Scientist: A phenylalanine near the target's C-terminus stands out at this site, on a loop beside a hydrophobic helical surface. The target is a KfrA N-terminal DNA-binding domain-containing protein from Aeromonas, and the binder is a nanobody.

Target: MNNNEVFKTLLHLTGCSKNKPLLLELFALGGQPEITHSLVRGWRADPASSRGTAMPDWALRAFFAGLFEYRDRQADQGVEVFCFPRDPDARCD

Starting nanobody: QVQLVESGGGLVQAGGSLRLSCAASGYTDNILFMGWFRQAPGKEREGVAAMFNIGDGTLYADSVKGRFTISRDKGKNTVYLQMDSLKPEDTATYYCAALEIPSSSSNKYHWGQGTQVTVSS

Predicted complex (target, then binder):
């Protein structure tokens, strides 16, 4: 499995594929506020296609960092998101 | 630091089943997923299955979909790989892996020692 497959799976698990403002916010929270819809579209496409691009490690790392930061901010407000609780023993679903 | 210990490999006839286990010890809040990679002699290591720490989300290689199932014991840091309908081409060393998100430079994989799976025709 490559970075593009991991990224697409995370978009599905978080619902970000249907929430573009949140998707870009996660990159910004991970230190990459310049990420555009066009770049993300390239990473979501088949990397073998003419419109696909291989997702670099720094971009996937930024998205991961953003997920952790967002979860922590929401948890500070008493909100659980994405079935991604701060307490690993917390029940999901 | 995270340490991973695999078990459950062995020799099985084609069409048979095996179940691999991977127990994790140590701590880190930054593990995104645990899963399985495999490597046959002369081949590159390839991802087989992953269990994400977000929801109980899973990802499978196309070559194993419908035959392999990853699962997790929620009370223990243990993942399992149920391998059914095994084929000779599944013969490989299977490695448990955990993906940690480091704060600075690159994603970091933690690896187990590997367990051999051999499928005879």
């Amino acid at each position: 499995m490559n970075n593009n497959e991991v990224f697409k799976t995370l978009l599905h698990l978080t619902g970000c594929s249907k929430n573009k403002p949140l998707l870009l916010e996660l990159f910004a929270l991970g230190g990459q506020p310049e990420i555009t819809h066009s770049l993300v579209r390239g990473w979501r496409a088949d990397p073998a296609s003419s419109r696909g691009t291989a997702m670099p490690d720094w971009a996937l790392r930024a998205f991961f960092a953003g997920l952790f930061e967002y979860r922590d901010r929401q948890a500070d407000q008493g909100v659980e998101v994405f079935c991604f609780p701060r307490d690993p023993d917390a029940r999901c679903d | 630091q995270v340490q991973l210990v695999e078990s459950g490999g062995g020799l099985v006839q084609a069409g048979g089943s095996l179940r691999l286990s991977c127990a994790a010890s140590g701590y880190t809040d930054n593990i995104l997923f645990m899963g399985w990679f495999r490597q046959a002699p002369g081949k590159e290591r390839e991802g087989v299955a992953a269990m994400f720490n977000i929801g109980d989300g899973t990802l499978y290689a196309d070559s194993v979909k419908g035959r392999f199932t990853i699962s997790r014991d929620k009370g223990k840091n243990t993942v399992y790989l149920q391998m059914d309908s095994l084929k000779p081409e599944d013969t490989a060393t299977y490695y448990c892996a955990a993906l940690e998100i480091p704060s600075s430079s690159s994603n970091k994989y933690h690896w187990g020692q590997g367990t051999q799976v051999t499928v005879s025709s």

Colleague: That residue is target F84. Numbering runs sequentially along each chain, with no antibody scheme. All structures and binding effects here are computed rather than measured.

Scientist: The first step is P102→I + N107→V + K108→Y, in CDR3. P102 grazes target R61, N107 brushes target D57, L60 and R61, and K108 has no lasting contact. Does this improve or worsen binding?

Colleague: It improves predicted binding, and the variant becomes the running best. V107 rests against target R61 and hydrogen-bonds to it through the backbone, replacing a bond from binder S105. I102 and Y108 make no stable contact. Elsewhere, binder I54 gains target T14, while binder A50 loses target M1. Valine may suit the nonpolar part of arginine's side chain, but no mutation is isolated.

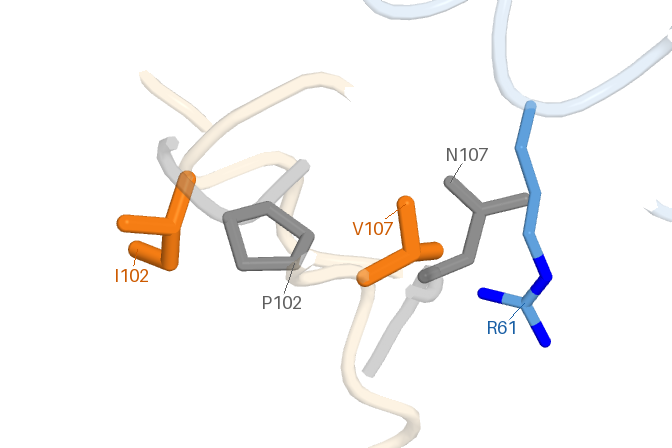
N107→V and P102→I near target R61, overlaid on the new pose, with old side chains gray, new ones orange and target residues blue. Throughout, dashed lines are the polar contacts of just the one model drawn; the text goes by what most predictions agree on, which may be fewer bonds.

Scientist: In CDR2, F52 lies against target V6, T9, L10 and L13. What does F52→D do to the interaction?

Colleague: It is predicted to loosen it greatly, leaving no reliable pose, so F52 stays. A short, charged side chain probably cannot replace an aromatic ring on this largely hydrophobic helix face.

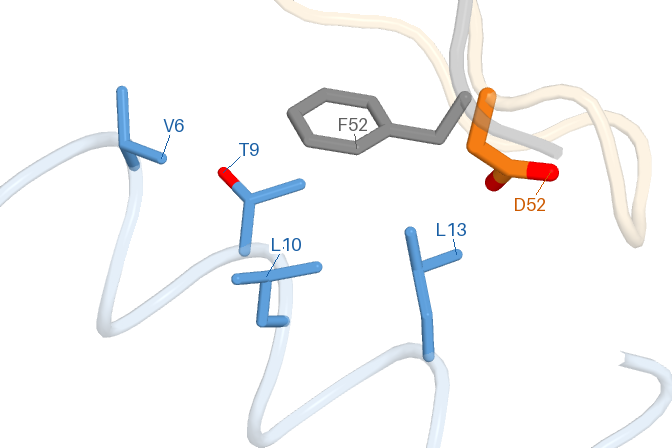
F52→D overlaid on the earlier pose, with target V6, T9, L10 and L13.

Scientist: Take G57→Q + I101→M + S104→W. G57 skims target L13, I101 sits on target F64, A65 and F68, and S104 brushes target G30, R61 and A65. Is this variant going to bind worse?

Colleague: Yes, far worse in the prediction, and it is dropped. It has no dependable pose. Added bulk could crowd the helices, but the culprit is unclear.

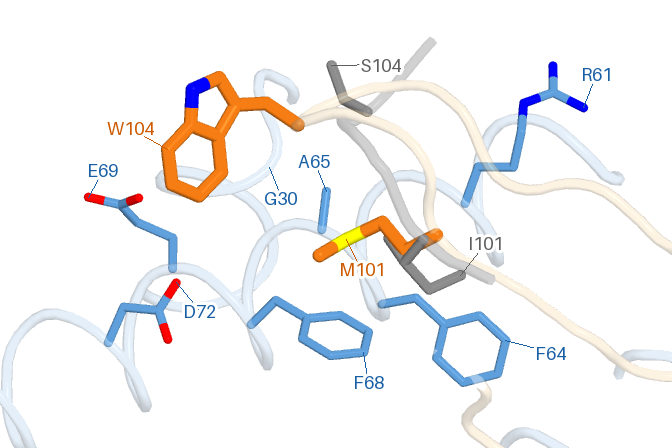
I101→M and S104→W among target residues including R61, F64, A65 and F68.

Scientist: Binder D29 has a backbone hydrogen bond to target R71 and leans on target R86. F52 covers its helix patch, and N53 grazes target C83, F84 and P85. After D29→G + F52→Q + N53→H, is this a worse binder than the running best?

Colleague: Yes, it is expected to bind much worse and cannot be placed confidently. That fits the earlier cost of making position 52 polar, though the other mutations may contribute.

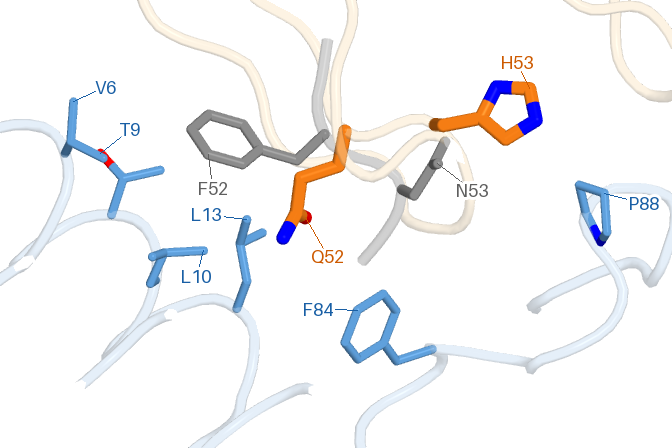
F52→Q and N53→H overlaid on the earlier pose, with target V6, T9, L10, L13, F84 and P88.

Scientist: Binder Y27 contacts target P88, I54 nestles among target L13, T14, F82 and F84, and I101 covers target F64, A65 and F68. Is Y27→D + I54→V + I101→T predicted to strengthen or weaken binding?

Colleague: It is predicted to weaken it, so none is kept. D27 has no steady partner, V54 touches target L10, L13 and F84, and T101 retains only target F68. Reduced hydrophobic coverage is a plausible cause.

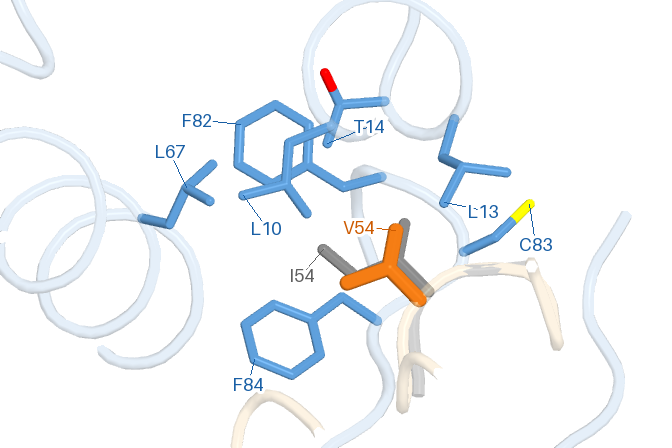
I54→V among target residues including L10, L13, T14, F82 and F84.

Scientist: In CDR1, D29 still meets target R71 and R86. Does D29→R alone make this a weaker binder?

Colleague: No, a far stronger one by prediction, and it is the new running best. R29 keeps both the backbone bond to target R71 and the packing against target R86, despite the like charge. These contacts don't explain the gain.

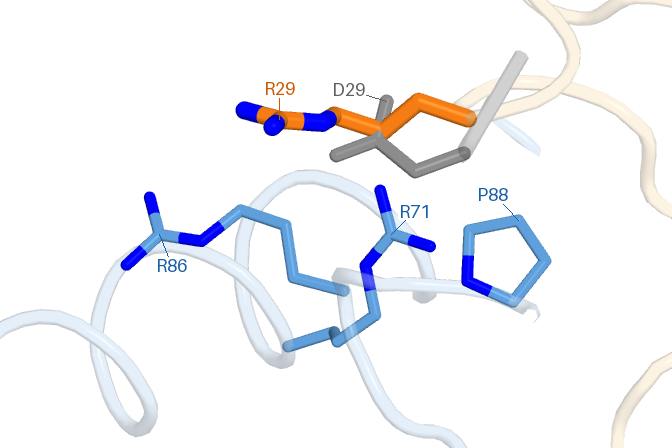
D29→R beside target R71, R86 and P88.

Scientist: S105 in CDR3 now has no persistent target contact. Can you tell me whether S105→D improves or worsens binding?

Colleague: Neither; the prediction looks neutral, and serine stays. D105 only grazes target R61, probably too loosely for the opposite charges to help.

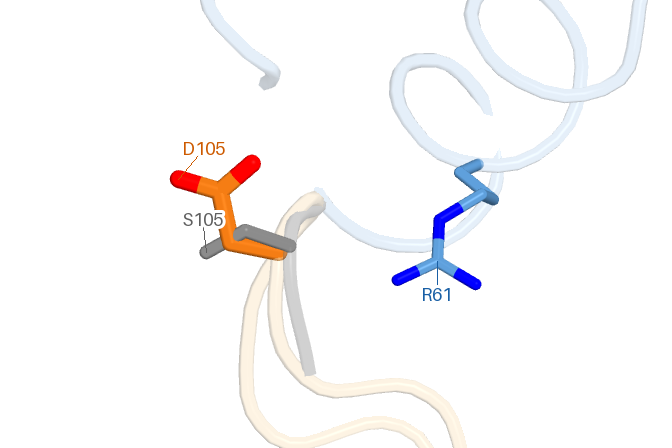
S105→D near target R61.

Scientist: Binder R29 engages target R71 and R86, I54 fills its pocket by target L13 and F84, and V107 rests on target R61. Say what R29→D + I54→V + V107→A does to the interaction.

Colleague: It loosens the modelled interaction sharply. D29 and A107 keep those partners, V54 trades target T14 and F82 for L10, and binder Y27 picks up target P88. Undoing the favorable arginine mutation probably explains some of the loss.

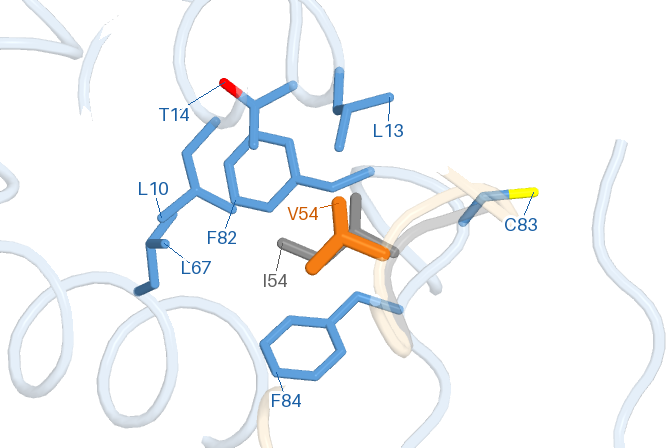
I54→V with nearby target residues, including L10, L13, F82 and F84.

Scientist: R29 and I54 start from those same contacts, and I101 lies on target F64 and F68. Is R29→S + I54→V + I101→R going to bind worse?

Colleague: No, about equally in the prediction, so the running best stands. The pose shifts. S29 keeps its partners and adds a hydrogen bond to the backbone of target R86, while V54 loses target T14. R101 touches target F68 and forms a salt bridge with target D72, though close to the positive target R71. Binder L32, F33 and G47 gain target F84, F64 and M1, respectively. Gains and losses may cancel.

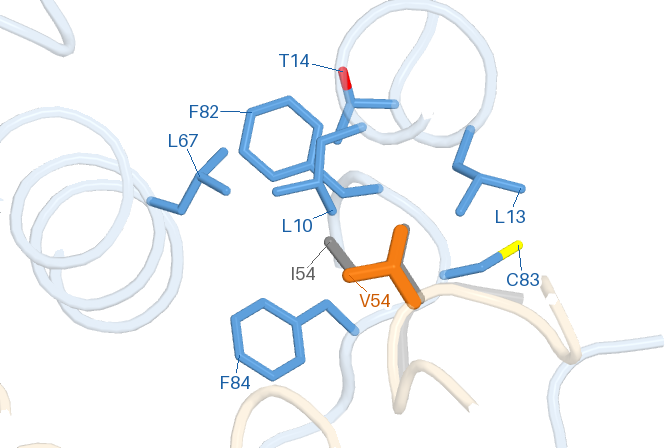
I54→V amid target residues including L13, T14, F82 and F84.

Scientist: Binder T28 brushes target P88, L32 sits among target L10, F64 and F68, and N53 skims the target's F84 loop. Does T28→M + L32→W + N53→L leave a worse binder than the running best?

Colleague: Yes, computed binding is far worse, and no trustworthy pose emerges. Tryptophan may be too large for the leucine's space, though its effect isn't separated from the others.

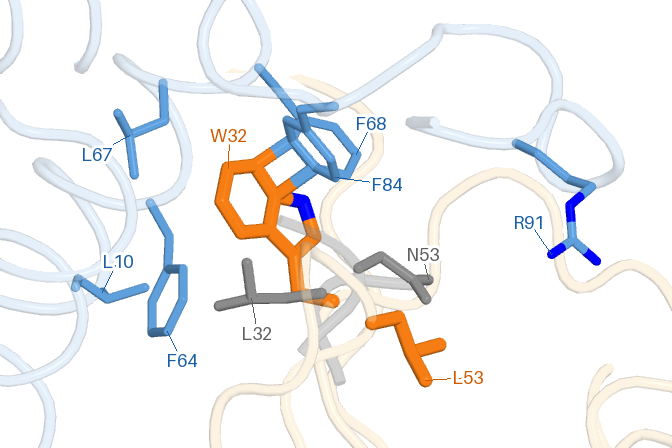
L32→W and N53→L with target L10, F64, L67, F68, F84 and R91.

Scientist: N30→D + N53→Y + S104→V changes light contacts: N30 with target F68 and R71, N53 with the target's F84 loop, and S104 with target G30, R61, A62 and A65. Does predicted binding strengthen or weaken?

Colleague: It is predicted to weaken greatly. D30 packs against target F68 and forms a salt bridge with target R71, Y53 reaches target P88, and V104 stays peripheral. Binder V107 regains its backbone bond to target R61, but R29 loses its hold on target R71 and R86, which may outweigh the additions.

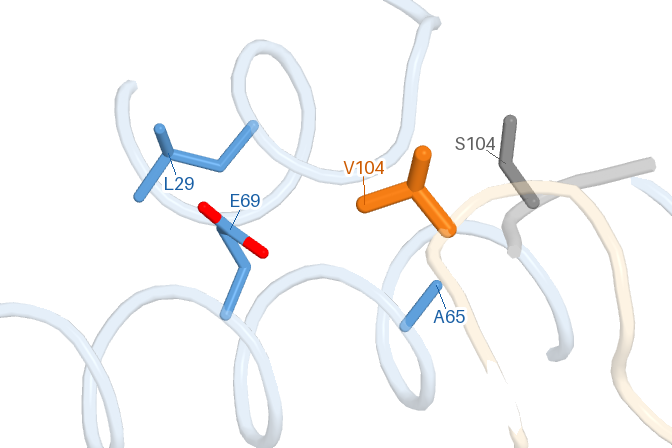
S104→V overlaid on the new pose, with target L29, A65 and E69.

Scientist: Binder L32 and I101 share target F64 and F68, L32 also meets target L10, and S103 grazes target A65. Does L32→W + I101→L + S103→I make a weaker binder?

Colleague: Yes, much weaker as modelled. W32 exchanges target L10 for F84, L101 exchanges target F64 for A65, and I103 has no stable partner. Binder A50 gains target M1, but R29 loses its backbone bond and packing, and I54 loses target L13. The larger ring may dislodge its neighbors.

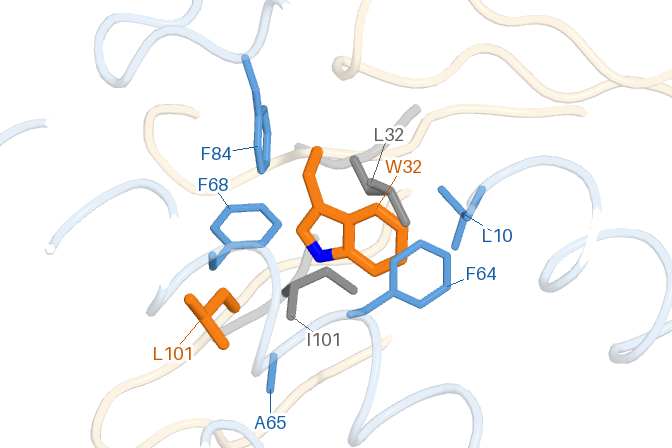
L32→W and I101→L with target L10, F64, A65, F68 and F84.

Scientist: In CDR2, I54 occupies its pocket, G55 hydrogen-bonds backbone to backbone with target C83, and T58 brushes target T9. Does I54→V + G55→F + T58→L improve or worsen binding?

Colleague: It worsens predicted binding severely, with no convincing pose. V54 is tolerated in one earlier combination, so suspicion falls more on F55, which may block the close backbone approach that glycine allows.

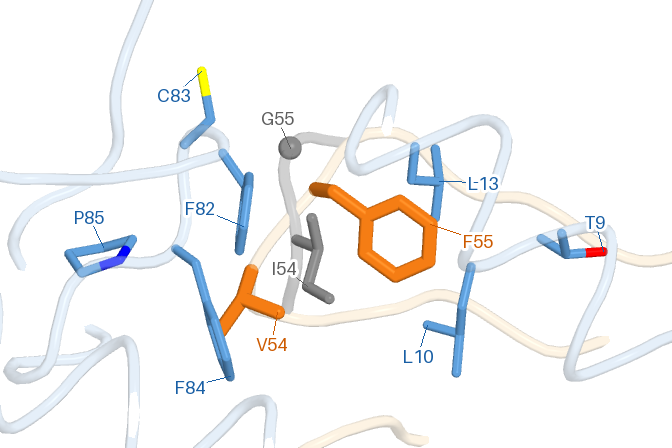
I54→V and G55→F overlaid on the earlier pose, with target residues including L13, F82, C83 and F84.

Scientist: Binder N30 skims target F68 and R71, while L32 and I54 cover the hydrophobic surface around target F64 and F84. What does N30→W + L32→M + I54→K do to the interaction?

Colleague: It is expected to loosen it drastically, and the placement is uncertain. Burying lysine's charge beside target L13, F82 and F84 is one likely cost.

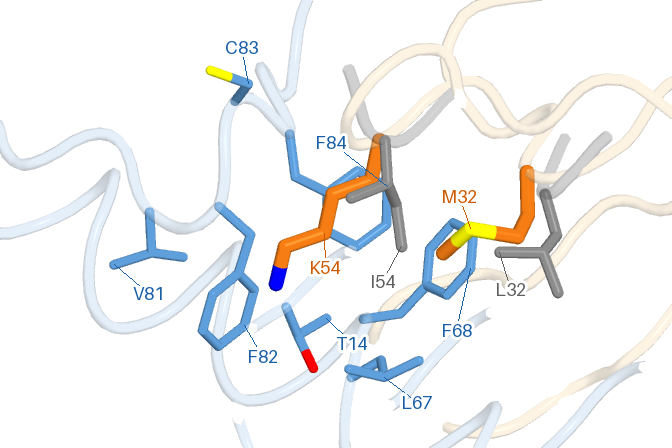
I54→K and L32→M overlaid on the earlier pose, with target residues including T14, F68, F82 and F84.

Scientist: Binder I31 grazes target F68, L59 lies on target M1, E5 and V6, and S104 lightly meets the area around target G30. Will I31→T + L59→G + S104→F bind worse?

Colleague: Yes, far worse by prediction. T31 still grazes target F68, F104 settles on target L29 and G30, and binder G47 gains a backbone bond with target M1. G59 only brushes that methionine, so losing leucine's packing may be the main cost.

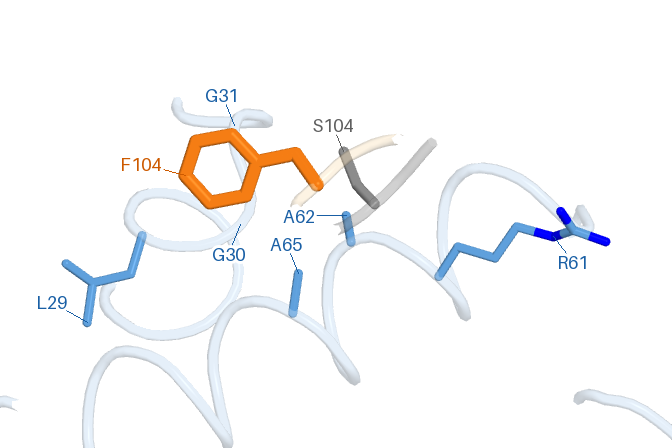
S104→F near target L29, G30, G31, R61, A62 and A65.

Scientist: Binder R29 holds target R71 and R86, G55 pairs with target C83, and V107 meets target R61. Is R29→D + G55→V + V107→N worse than the running best?

Colleague: Yes, predicted binding falls steeply, without a credible pose. Positions 29 and 107 revert to their starting residues, and a branched side chain at 55 may obstruct the backbone pairing.

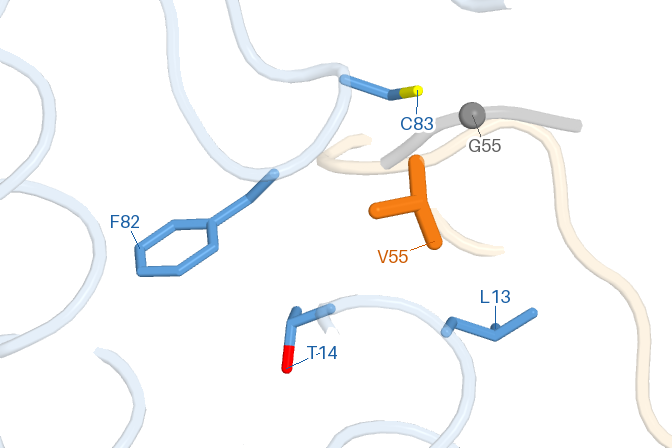
G55→V beside target L13, T14, F82 and C83.

Scientist: With L59 in CDR2 against target M1, E5 and V6, is L59→I predicted to strengthen or weaken binding?

Colleague: It is predicted to weaken it, so leucine stays. I59 keeps target M1 and E5 but loses V6. Isoleucine branches closer to the backbone, suggesting that shape matters here as well as hydrophobicity.

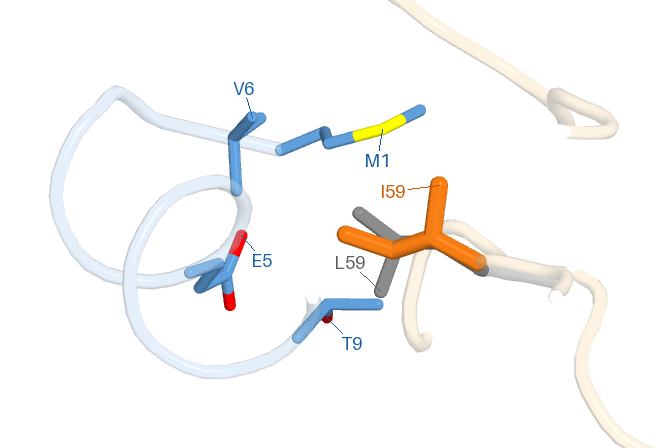
L59→I with target M1, E5, V6 and T9.

Scientist: Binder R29 engages target R71 and R86, while I31 and S104 sit lightly near target F68 and G30, respectively. Does R29→L + I31→Q + S104→F make a weaker binder?

Colleague: Yes, a much weaker one in the prediction. L29 moves to target P88, Q31 skims target F68 and F84, F104 meets target E69, and binder N30 settles on target F68. Losing position 29's backbone bond and former packing may outweigh these contacts.

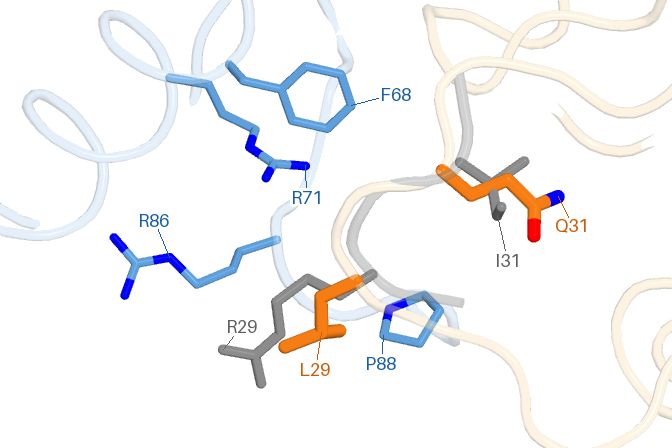
R29→L and I31→Q with target F68, R71, R86 and P88.

Scientist: Which design is best overall?

Colleague: The one carrying D29→R + P102→I + N107→V + K108→Y. It has a confidently modelled interface and is predicted to bind far better than the start.

Its sequence is: QVQLVESGGGLVQAGGSLRLSCAASGYTRNILFMGWFRQAPGKEREGVAAMFNIGDGTLYADSVKGRFTISRDKGKNTVYLQMDSLKPEDTATYYCAALEIISSSSVYYHWGQGTQVTVSS

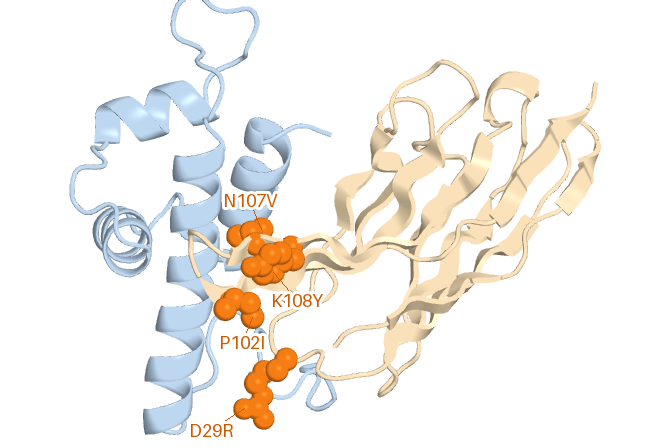
The whole final complex, target pale blue and binder pale orange, with side chains that differ from the start as orange spheres.

Scientist: What does this target want from a binder?

Colleague: The predictions favor a closely fitted hydrophobic core. That means aromatic F52 on target V6, T9, L10 and L13, aliphatic I54 by target F82 and F84, and leucine at 59 reaching target V6. Binder L32, L99 and I101 cover target F64, and G55 pairs its backbone with target C83.

At the rim, they favor arginine at 29, against target R71 and R86, and the CDR3 combination that places V107 on target R61. Single mutations support the choices at 29, 52 and 59; the rest are inferred from combinations and contacts.

They disfavor polar replacements for F52, aspartate at 29 and isoleucine at 59. Less certainly, they argue against charge at 54, tryptophan at 32, bulk at 55, and new rim contacts that cost position 29 its backbone hydrogen bond.